# Side-chain substitutions in a minibinder for a Flavobacteriales lumazine-binding protein

Target, a lumazine-binding protein from Flavobacteriales (possibly one domain of it): MKTTRILCLGLTLFFSFNSHAQKEEKDLIKQTIETYFDGWMTGDTLKVGKAMHASCHLKFIKDDQITIINRKNYLAGFKLRPKMENTKGSILDINFTKNVASAKCEIETPKRVFTDYFNMIKLNGVWYIVDKISTNFEKK

Starting minibinder, 81 residues: NNVPFTPAQEKLLQEYKKEMEEHPPESEDDFQEFMQYFGEELAGLPGETEADTKKFAQQMDQVYAMFLKQFEENQRKAAQQ

Computed backbone of the complex, before any changes:
């Protein structure tokens, strides 16, 4: 009976520690994505660029073909602008294993929803977006 | 001294000029969304991706200034009604 109680306490502490470690990693992933959202909504290439690894490409469908944009050209298209006050970024799901992750995100403007799927890698303690695939649709 | 547009870029620009005329953005957020779409599609045209980021940024400056002027003019006219 006492041996069983010691095992249950050990398992409880083990699960509690792993739960905190999982939350900490998800919070780091969220921080990268939130930096991306803020940069996107303000045209701040320093913030968007901080979130994106140099290897990052963005892909979407145009005229039934895959369009690919590298990070450098993507950033070059941004200009500082008034903050998009009626636009919201949301993180719908995060999954990670060790140093790789995926996230499903949305940016919602007054008339459209952009759905972004990010692939992410942790390198030297920092999470980076290394791939974005996206689509969008008009709101009713 | 305008930065030149390729035929593919010019076709895309005409599509967005038509969109601005037929379905003008109604708010600042809608305008910035319009510009974001244009910039992404322009950056993704074949032959533009890797070669000349400085030229691309200058093209975006030109187009942003043009569409911003039109948007502000539309907003001013709407406020007079």
């Amino acid at each position: 009976m006492k041996t069983t109680r010691i095992l249950c306490l050990g398992l409880t502490l083990f699960f509690s520690f792993n739960s905190h470690a999982q939350k900490e990693e998800k919070d780091l992933i969220k921080q990268t994505i939130e930096t991306y959202f803020d940069g996107w909504m303000t045209g701040d290439t320093l913030k968007v660029g901080k979130a994106m690894h140099a290897s990052c490409h963005l892909k979407f469908i145009k005229d039934d073909q895959i369009t690919i944009i590298n990070r450098k050209n993507y950033l070059a298209g941004f200009k500082l602008r008034p903050k998009m006050e009626n636009t919201k970024g949301s993180i719908l799901d995060i999954n990670f294993t060790k140093n790789v992750a995926s996230a499903k995100c949305e940016i919602e403007t007054p008339k459209r929803v952009f759905t972004d799927y990010f692939n992410m890698i942790k390198l030297n303690g920092v999470w980076y977006i290394v791939d974005k695939i996206s689509t969008n649709f008009e709101k009713k | 001294n305008n930065v030149p547009f390729t035929p593919a870029q010019e076709k895309l620009l005409q599509e967005y000029k038509k969109e601005m005329e037929e379905h003008p953005p109604e708010s600042e957020d809608d305008f910035q969304e319009f510009m974001q779409y244009f910039g992404e599609e322009l950056a993704g045209l074949p032959g533009e991706t890797e070669a000349d980021t400085k030229k691309f940024a200058q093209q975006m400056d030109q187009v942003y200034a043009m569409f911003l002027k039109q948007f502000e003019e539309n907003q001013r006219k709407a406020a007079q009604q």

The site on the target combined aromatic residues (Trp40, Phe60, Tyr74, Phe78, Phe114) with basic ones (Lys62, Lys79, Arg81, Lys111, Arg112). The binder's second helix lay across most of this surface, while its third met the target helix around Asn73.

All structures and effects described here were computed from models of the interface, not measured. Each candidate was compared with the baseline, the best design up to that point. Residues below belong to the binder unless assigned to the target.

## Beside the target helix

Ala43Tyr + Glu50Leu greatly reduced predicted binding. Ala43 had rested against target Ile69 and Asn73, and Glu50 had hydrogen-bonded to target Asn70. The candidate could not be placed reliably, so crowding by tyrosine and loss of the polar contact were only possible causes.

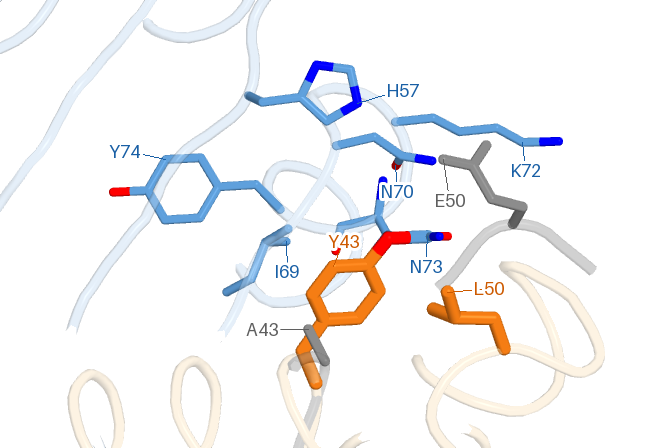
Ala43Tyr + Glu50Leu near target Ile69, Asn70 and Asn73, with old side chains gray, new ones orange and target residues blue. Each close-up shows one of several predicted models, with close polar atoms joined by dashes; the description keeps to bonds found in a majority of the models.

With Gln36Pro + Ala57Val, the modelled interface deteriorated. Gln36 had touched target Trp40 and Phe78 and hydrogen-bonded to target Arg81, whereas Ala57 had only grazed target Ala76. No dependable binding arrangement emerged. Proline may have disturbed the second helix, but its effect was not separated from valine's.

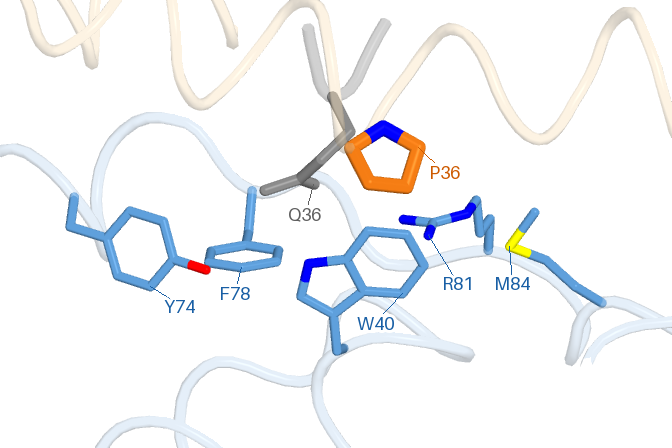
Gln36Pro beside target Trp40, Phe78 and Arg81.

Phe56Val left predicted binding about the same. The smaller side chain kept contact with target Ala76 but no longer reached target Gly77, and Gln32 gained a hydrogen bond to target Arg81. The aromatic ring appeared dispensable.

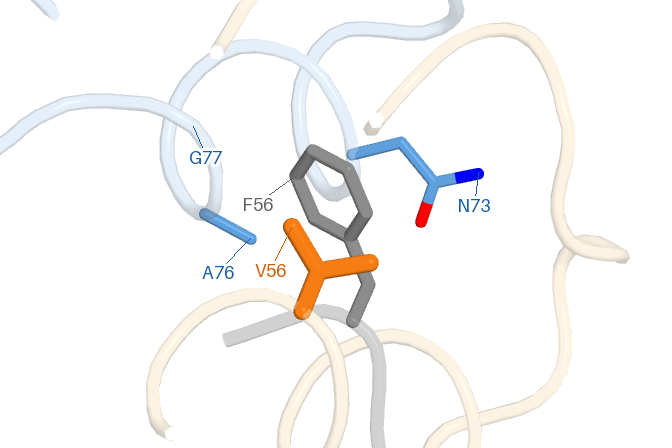
Phe56Val beside target Ala76 and Gly77.

## The second helix against strands and loops

Tyr37Arg greatly improved predicted binding, and this candidate became the baseline. Arginine lay against target Arg112, Phe114 and Asn136, as tyrosine had, but lacked its hydrogen bonds and brought a positive charge close to target Arg112. Glu33 also lost its hydrogen bond to target Thr109. Arginine side chains can stack despite their like charges, but the contacts did not explain so large a gain.

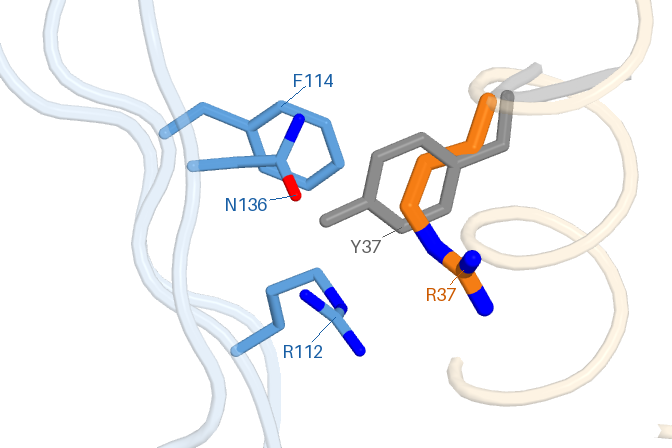
Tyr37Arg with target Arg112, Phe114 and Asn136.

Asp29Ser + Asp30Arg made the modelled interface deteriorate sharply. Asp29 had nestled against target Met84, Asn86 and Pro110, hydrogen-bonding to target Asn86 and Thr87; serine engaged only target Glu85. Arg30 still touched target Lys111, but the salt bridge from Glu26 to that lysine disappeared. Either poorer packing or the added positive charge could have been responsible.

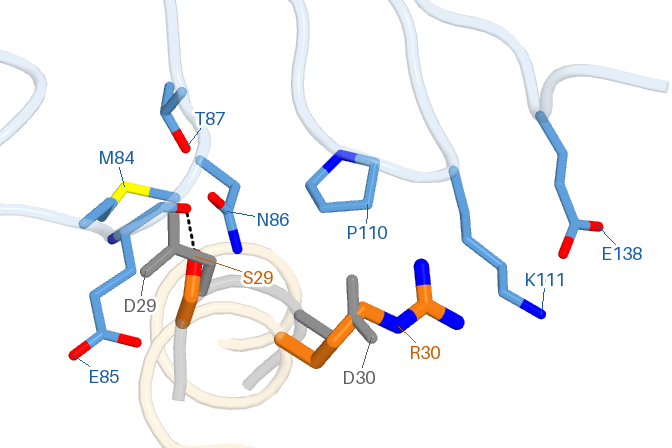
Asp29Ser + Asp30Arg near target Met84, Glu85, Pro110 and Lys111.

Predicted binding also fell steeply with Glu26Gln + Asp29Tyr. Neutral Gln26 gave up the salt bridge to target Lys111. Tyr29 contacted target Met84 and hydrogen-bonded to target Glu85, but left target Asn86, Thr87 and Pro110, suggesting that the ring did not fit where aspartate had.

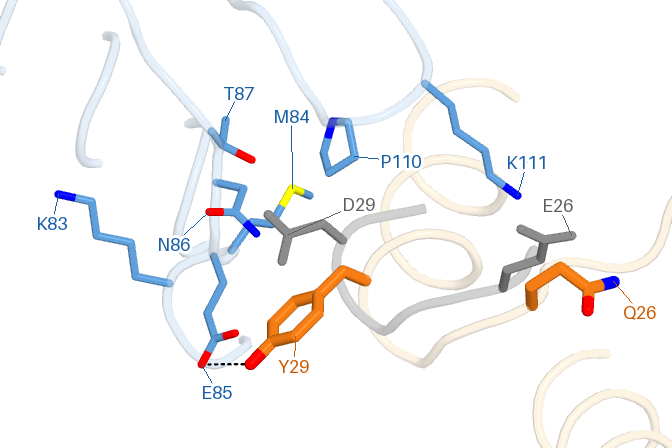
Glu26Gln + Asp29Tyr near target Met84, Glu85 and Lys111.

Asp29Trp + Gln36Tyr reduced predicted binding. Trp29 retained only the contact with target Pro110. Tyr36 settled among the target's aromatic residues and hydrogen-bonded to target Trp40, Tyr74 and Lys132, but Glu33, Arg37 and Glu40 each lost some packing. The bulky pair may have formed its contacts at the expense of neighbouring side chains.

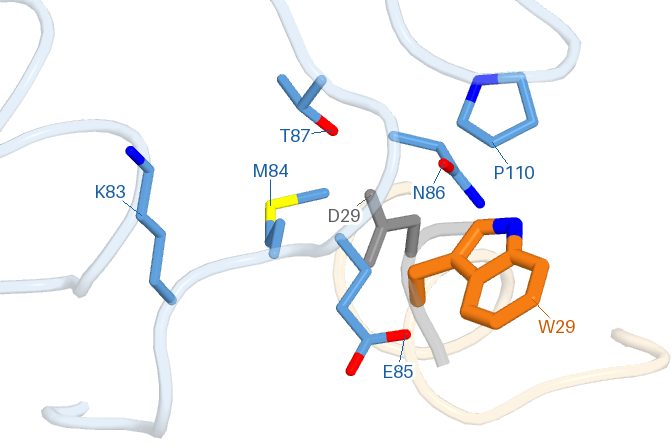
Asp29Trp with target Met84, Asn86 and Pro110.

With Gln32Gly + Pro46Ala, the modelled interface improved, and both substitutions joined Arg37 in the baseline. Glycine largely gave up glutamine's packing against target Arg81 and Met84, while Ala46, in a loop, just brushed target Asn73 where proline had made no lasting contact. Phe56 gained contact with target Asn73, and Met60 with target Gly77. Removing a side chain or loosening the loop may have let the third helix settle closer, though neither substitution could be credited alone.

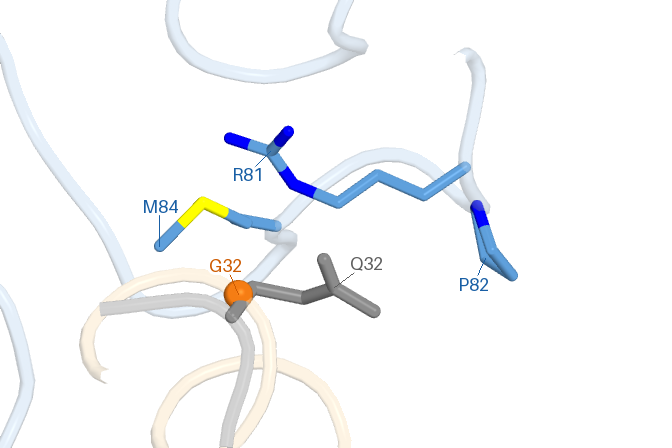
Gln32Gly beside target Arg81 and Met84.

## Acidic residues facing the target strands

Glu41Gln produced no appreciable change in predicted binding. Glutamine preserved the packing against target Phe60 and Lys62 and replaced the salt bridge to that lysine with a hydrogen bond. Reach and polarity seemed sufficient here without a charge.

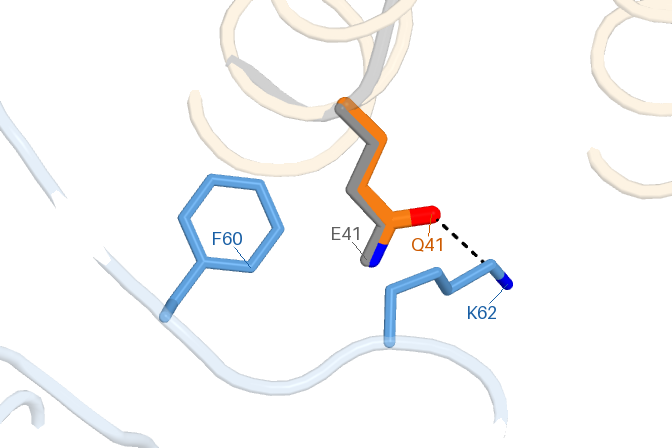
Glu41Gln with target Phe60 and Lys62.

The modelled interface deteriorated with Glu33His + Glu41Asp. Histidine kept the packing against target Thr109, Arg112 and Phe114 but lost the salt bridge that Glu33 made to target Arg112 in this baseline. The shorter Asp41 still paired with target Lys62 but fell short of target Phe60. Lost charge at one position, lost reach at the other, or both could account for the result.

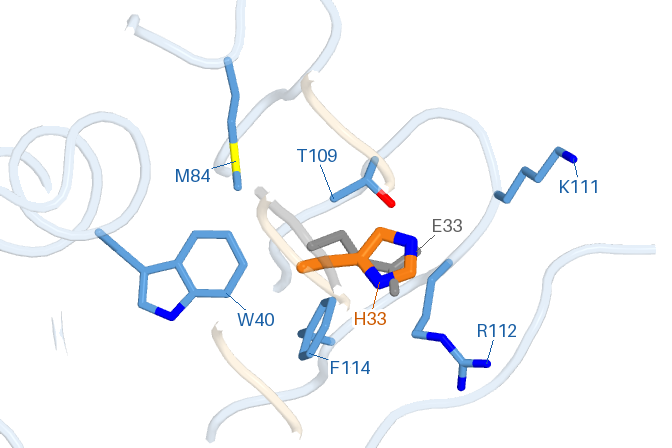
Glu33His with target Thr109, Arg112 and Phe114.

## The edges of the site

After Thr53Ile, predicted binding was essentially unchanged. Isoleucine stayed against target Lys72 but could not reproduce threonine's hydrogen bond to target Asn73, which suggested that this bond contributed little overall.

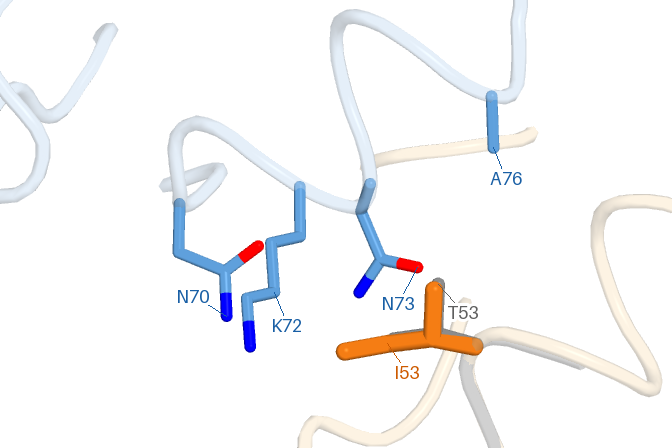
Thr53Ile near target Lys72 and Asn73.

Ala43Gly likewise left the modelled interface about level with the baseline. Without the methyl group, contact with target Ile69 and Asn73 became marginal, so this small patch of packing was apparently not essential.

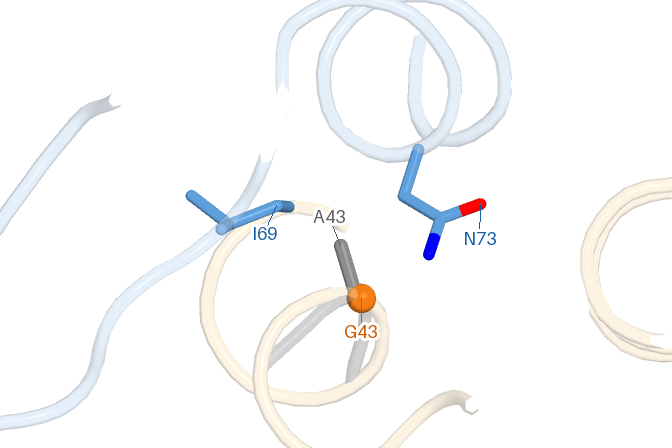
Ala43Gly beside target Ile69 and Asn73.

Glu26Asp made little difference to predicted binding. The shorter acid maintained the salt bridge to target Lys111, perhaps because its position in a loop allowed some adjustment. The baseline kept glutamate.

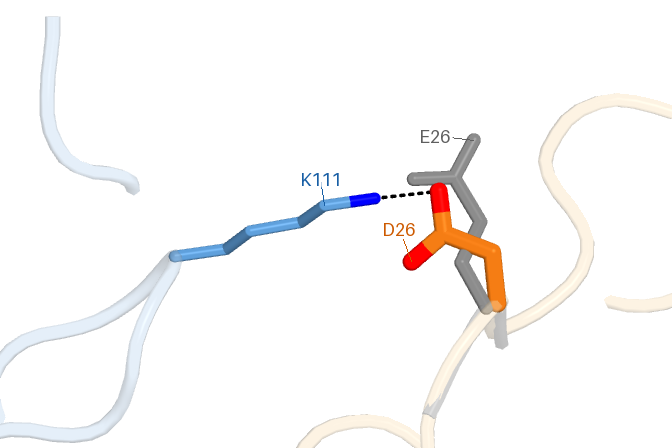
Glu26Asp with target Lys111.

## Along the second helix and its flanking contacts

Glu33Tyr + Asp61Ala strongly reduced predicted binding. Tyr33 touched only target Thr109, abandoning target Arg112 and Phe114, and alanine removed the salt bridge to target Lys79. Nearby, Asp29 lost its hold on target Thr87 and Pro110. Withdrawing acids from a basic surface was a plausible cause, as was disturbance by the ring.

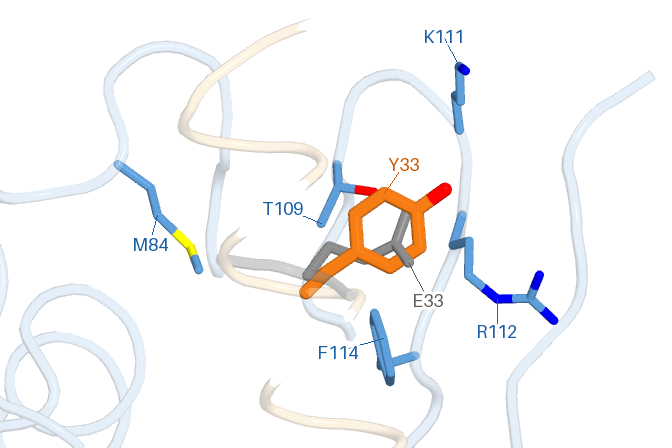
Glu33Tyr near target Thr109, Arg112 and Phe114.

Glu33Phe + Glu41Ser caused a large deterioration in the modelled interface. Phenylalanine fitted against target Trp40, Thr109 and Phe114 but offered no charge to target Arg112. Serine still touched target Lys62, without the salt bridge or the contact with target Phe60. The new aromatic packing apparently could not make up for these losses.

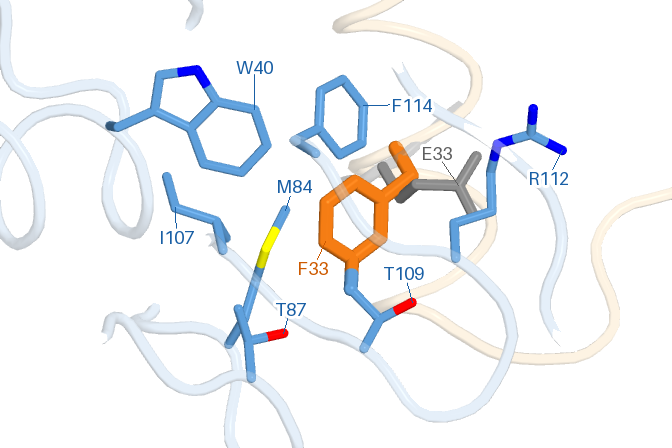
Glu33Phe among target Trp40, Thr109, Arg112 and Phe114.

Predicted binding was reduced by Glu26Arg + Asp29Tyr. Arginine turned the salt bridge with target Lys111 into a close approach of like charges. Tyrosine lay along target Lys83, Met84 and Glu85, away from target Pro110. Repulsion and altered packing may both have contributed.

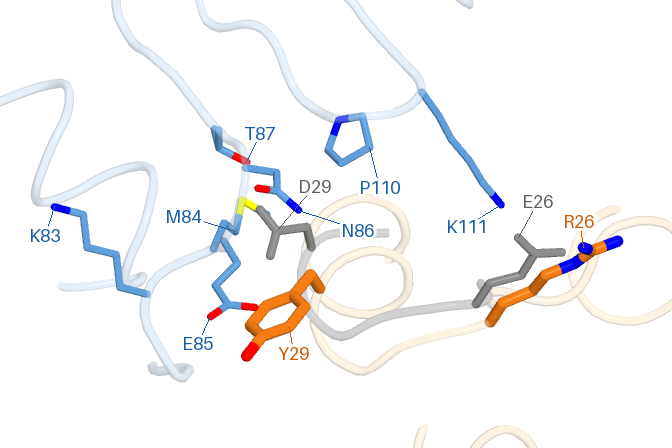
Glu26Arg + Asp29Tyr near target Lys83, Met84, Glu85 and Lys111.

With Gly39Ile + Glu40Ser, predicted binding held steady. Isoleucine made contact with target Gly77 and Phe78, where glycine had scarcely reached the surface. Serine remained against target Phe60 but lost glutamate's contact with target Tyr74 and its salt bridge to target Lys132. Gain and loss may have cancelled, or both may have been small.

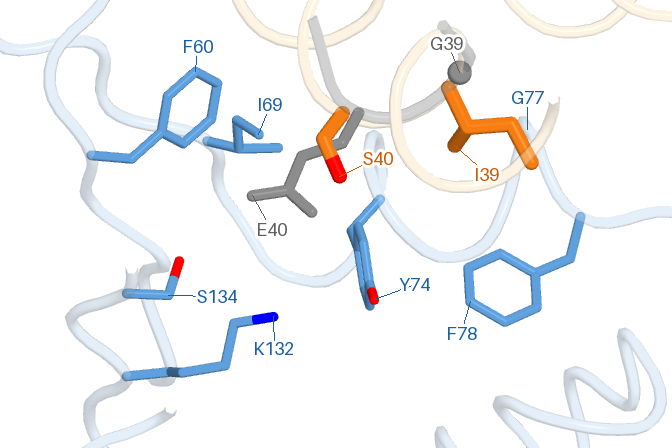
Gly39Ile + Glu40Ser with target Phe60, Tyr74, Gly77, Phe78 and Lys132.

Asp29Ala left predicted binding about unchanged. Alanine lost all of aspartate's hydrogen bonds to target Glu85, Asn86 and Thr87, yet stayed against both target Met84 and Pro110, which serine, tyrosine and tryptophan had not done. Fit therefore seemed to matter more here than hydrogen bonding, although those other residues had always come with a second substitution.

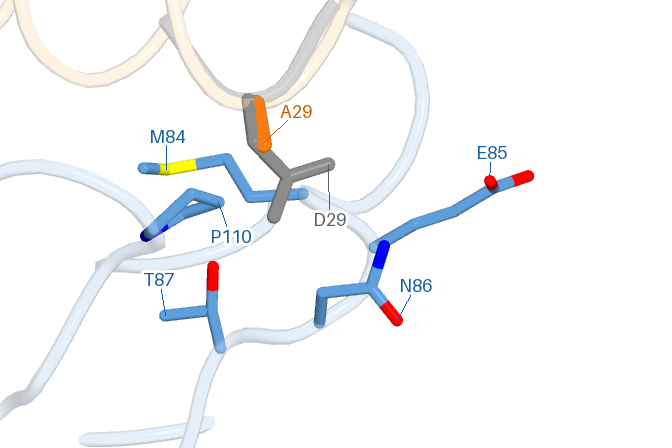
Asp29Ala with target Met84, Asn86, Thr87 and Pro110.

## The interface as a whole

The best design carried Gln32Gly + Tyr37Arg + Pro46Ala. Its interface was modelled with confidence, and its predicted binding was greatly improved over the start.

Its sequence was: NNVPFTPAQEKLLQEYKKEMEEHPPESEDDFGEFMQRFGEELAGLAGETEADTKKFAQQMDQVYAMFLKQFEENQRKAAQQ

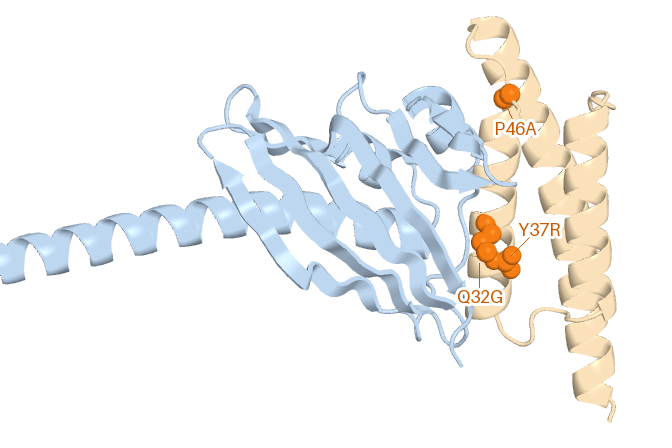
The whole complex, with the target pale blue, the binder pale orange and the side chains that differ from the start as orange spheres.

The predictions favor an interface carried by the second helix, with arginine at position 37 against target Arg112, Phe114 and Asn136. They also favor Gly32 and Ala46 taken together. Around these, they support glutamate at 33 for target Arg112, glutamine at 36 beside target Trp40 and Phe78, and glutamate or glutamine at 41 to reach both target Phe60 and Lys62. Position 29 appears to suit aspartate or alanine, and either acid at 26 can pair with target Lys111. Position 53 tolerates isoleucine, 56 valine and 43 glycine.

The predictions disfavor aromatic residues at 29, 33 or 43, proline at 36, shorter side chains at 41, and positive charges at 26 or 30 facing target Lys111. These cautions all rest on paired substitutions, so they apply most firmly to the combinations tried.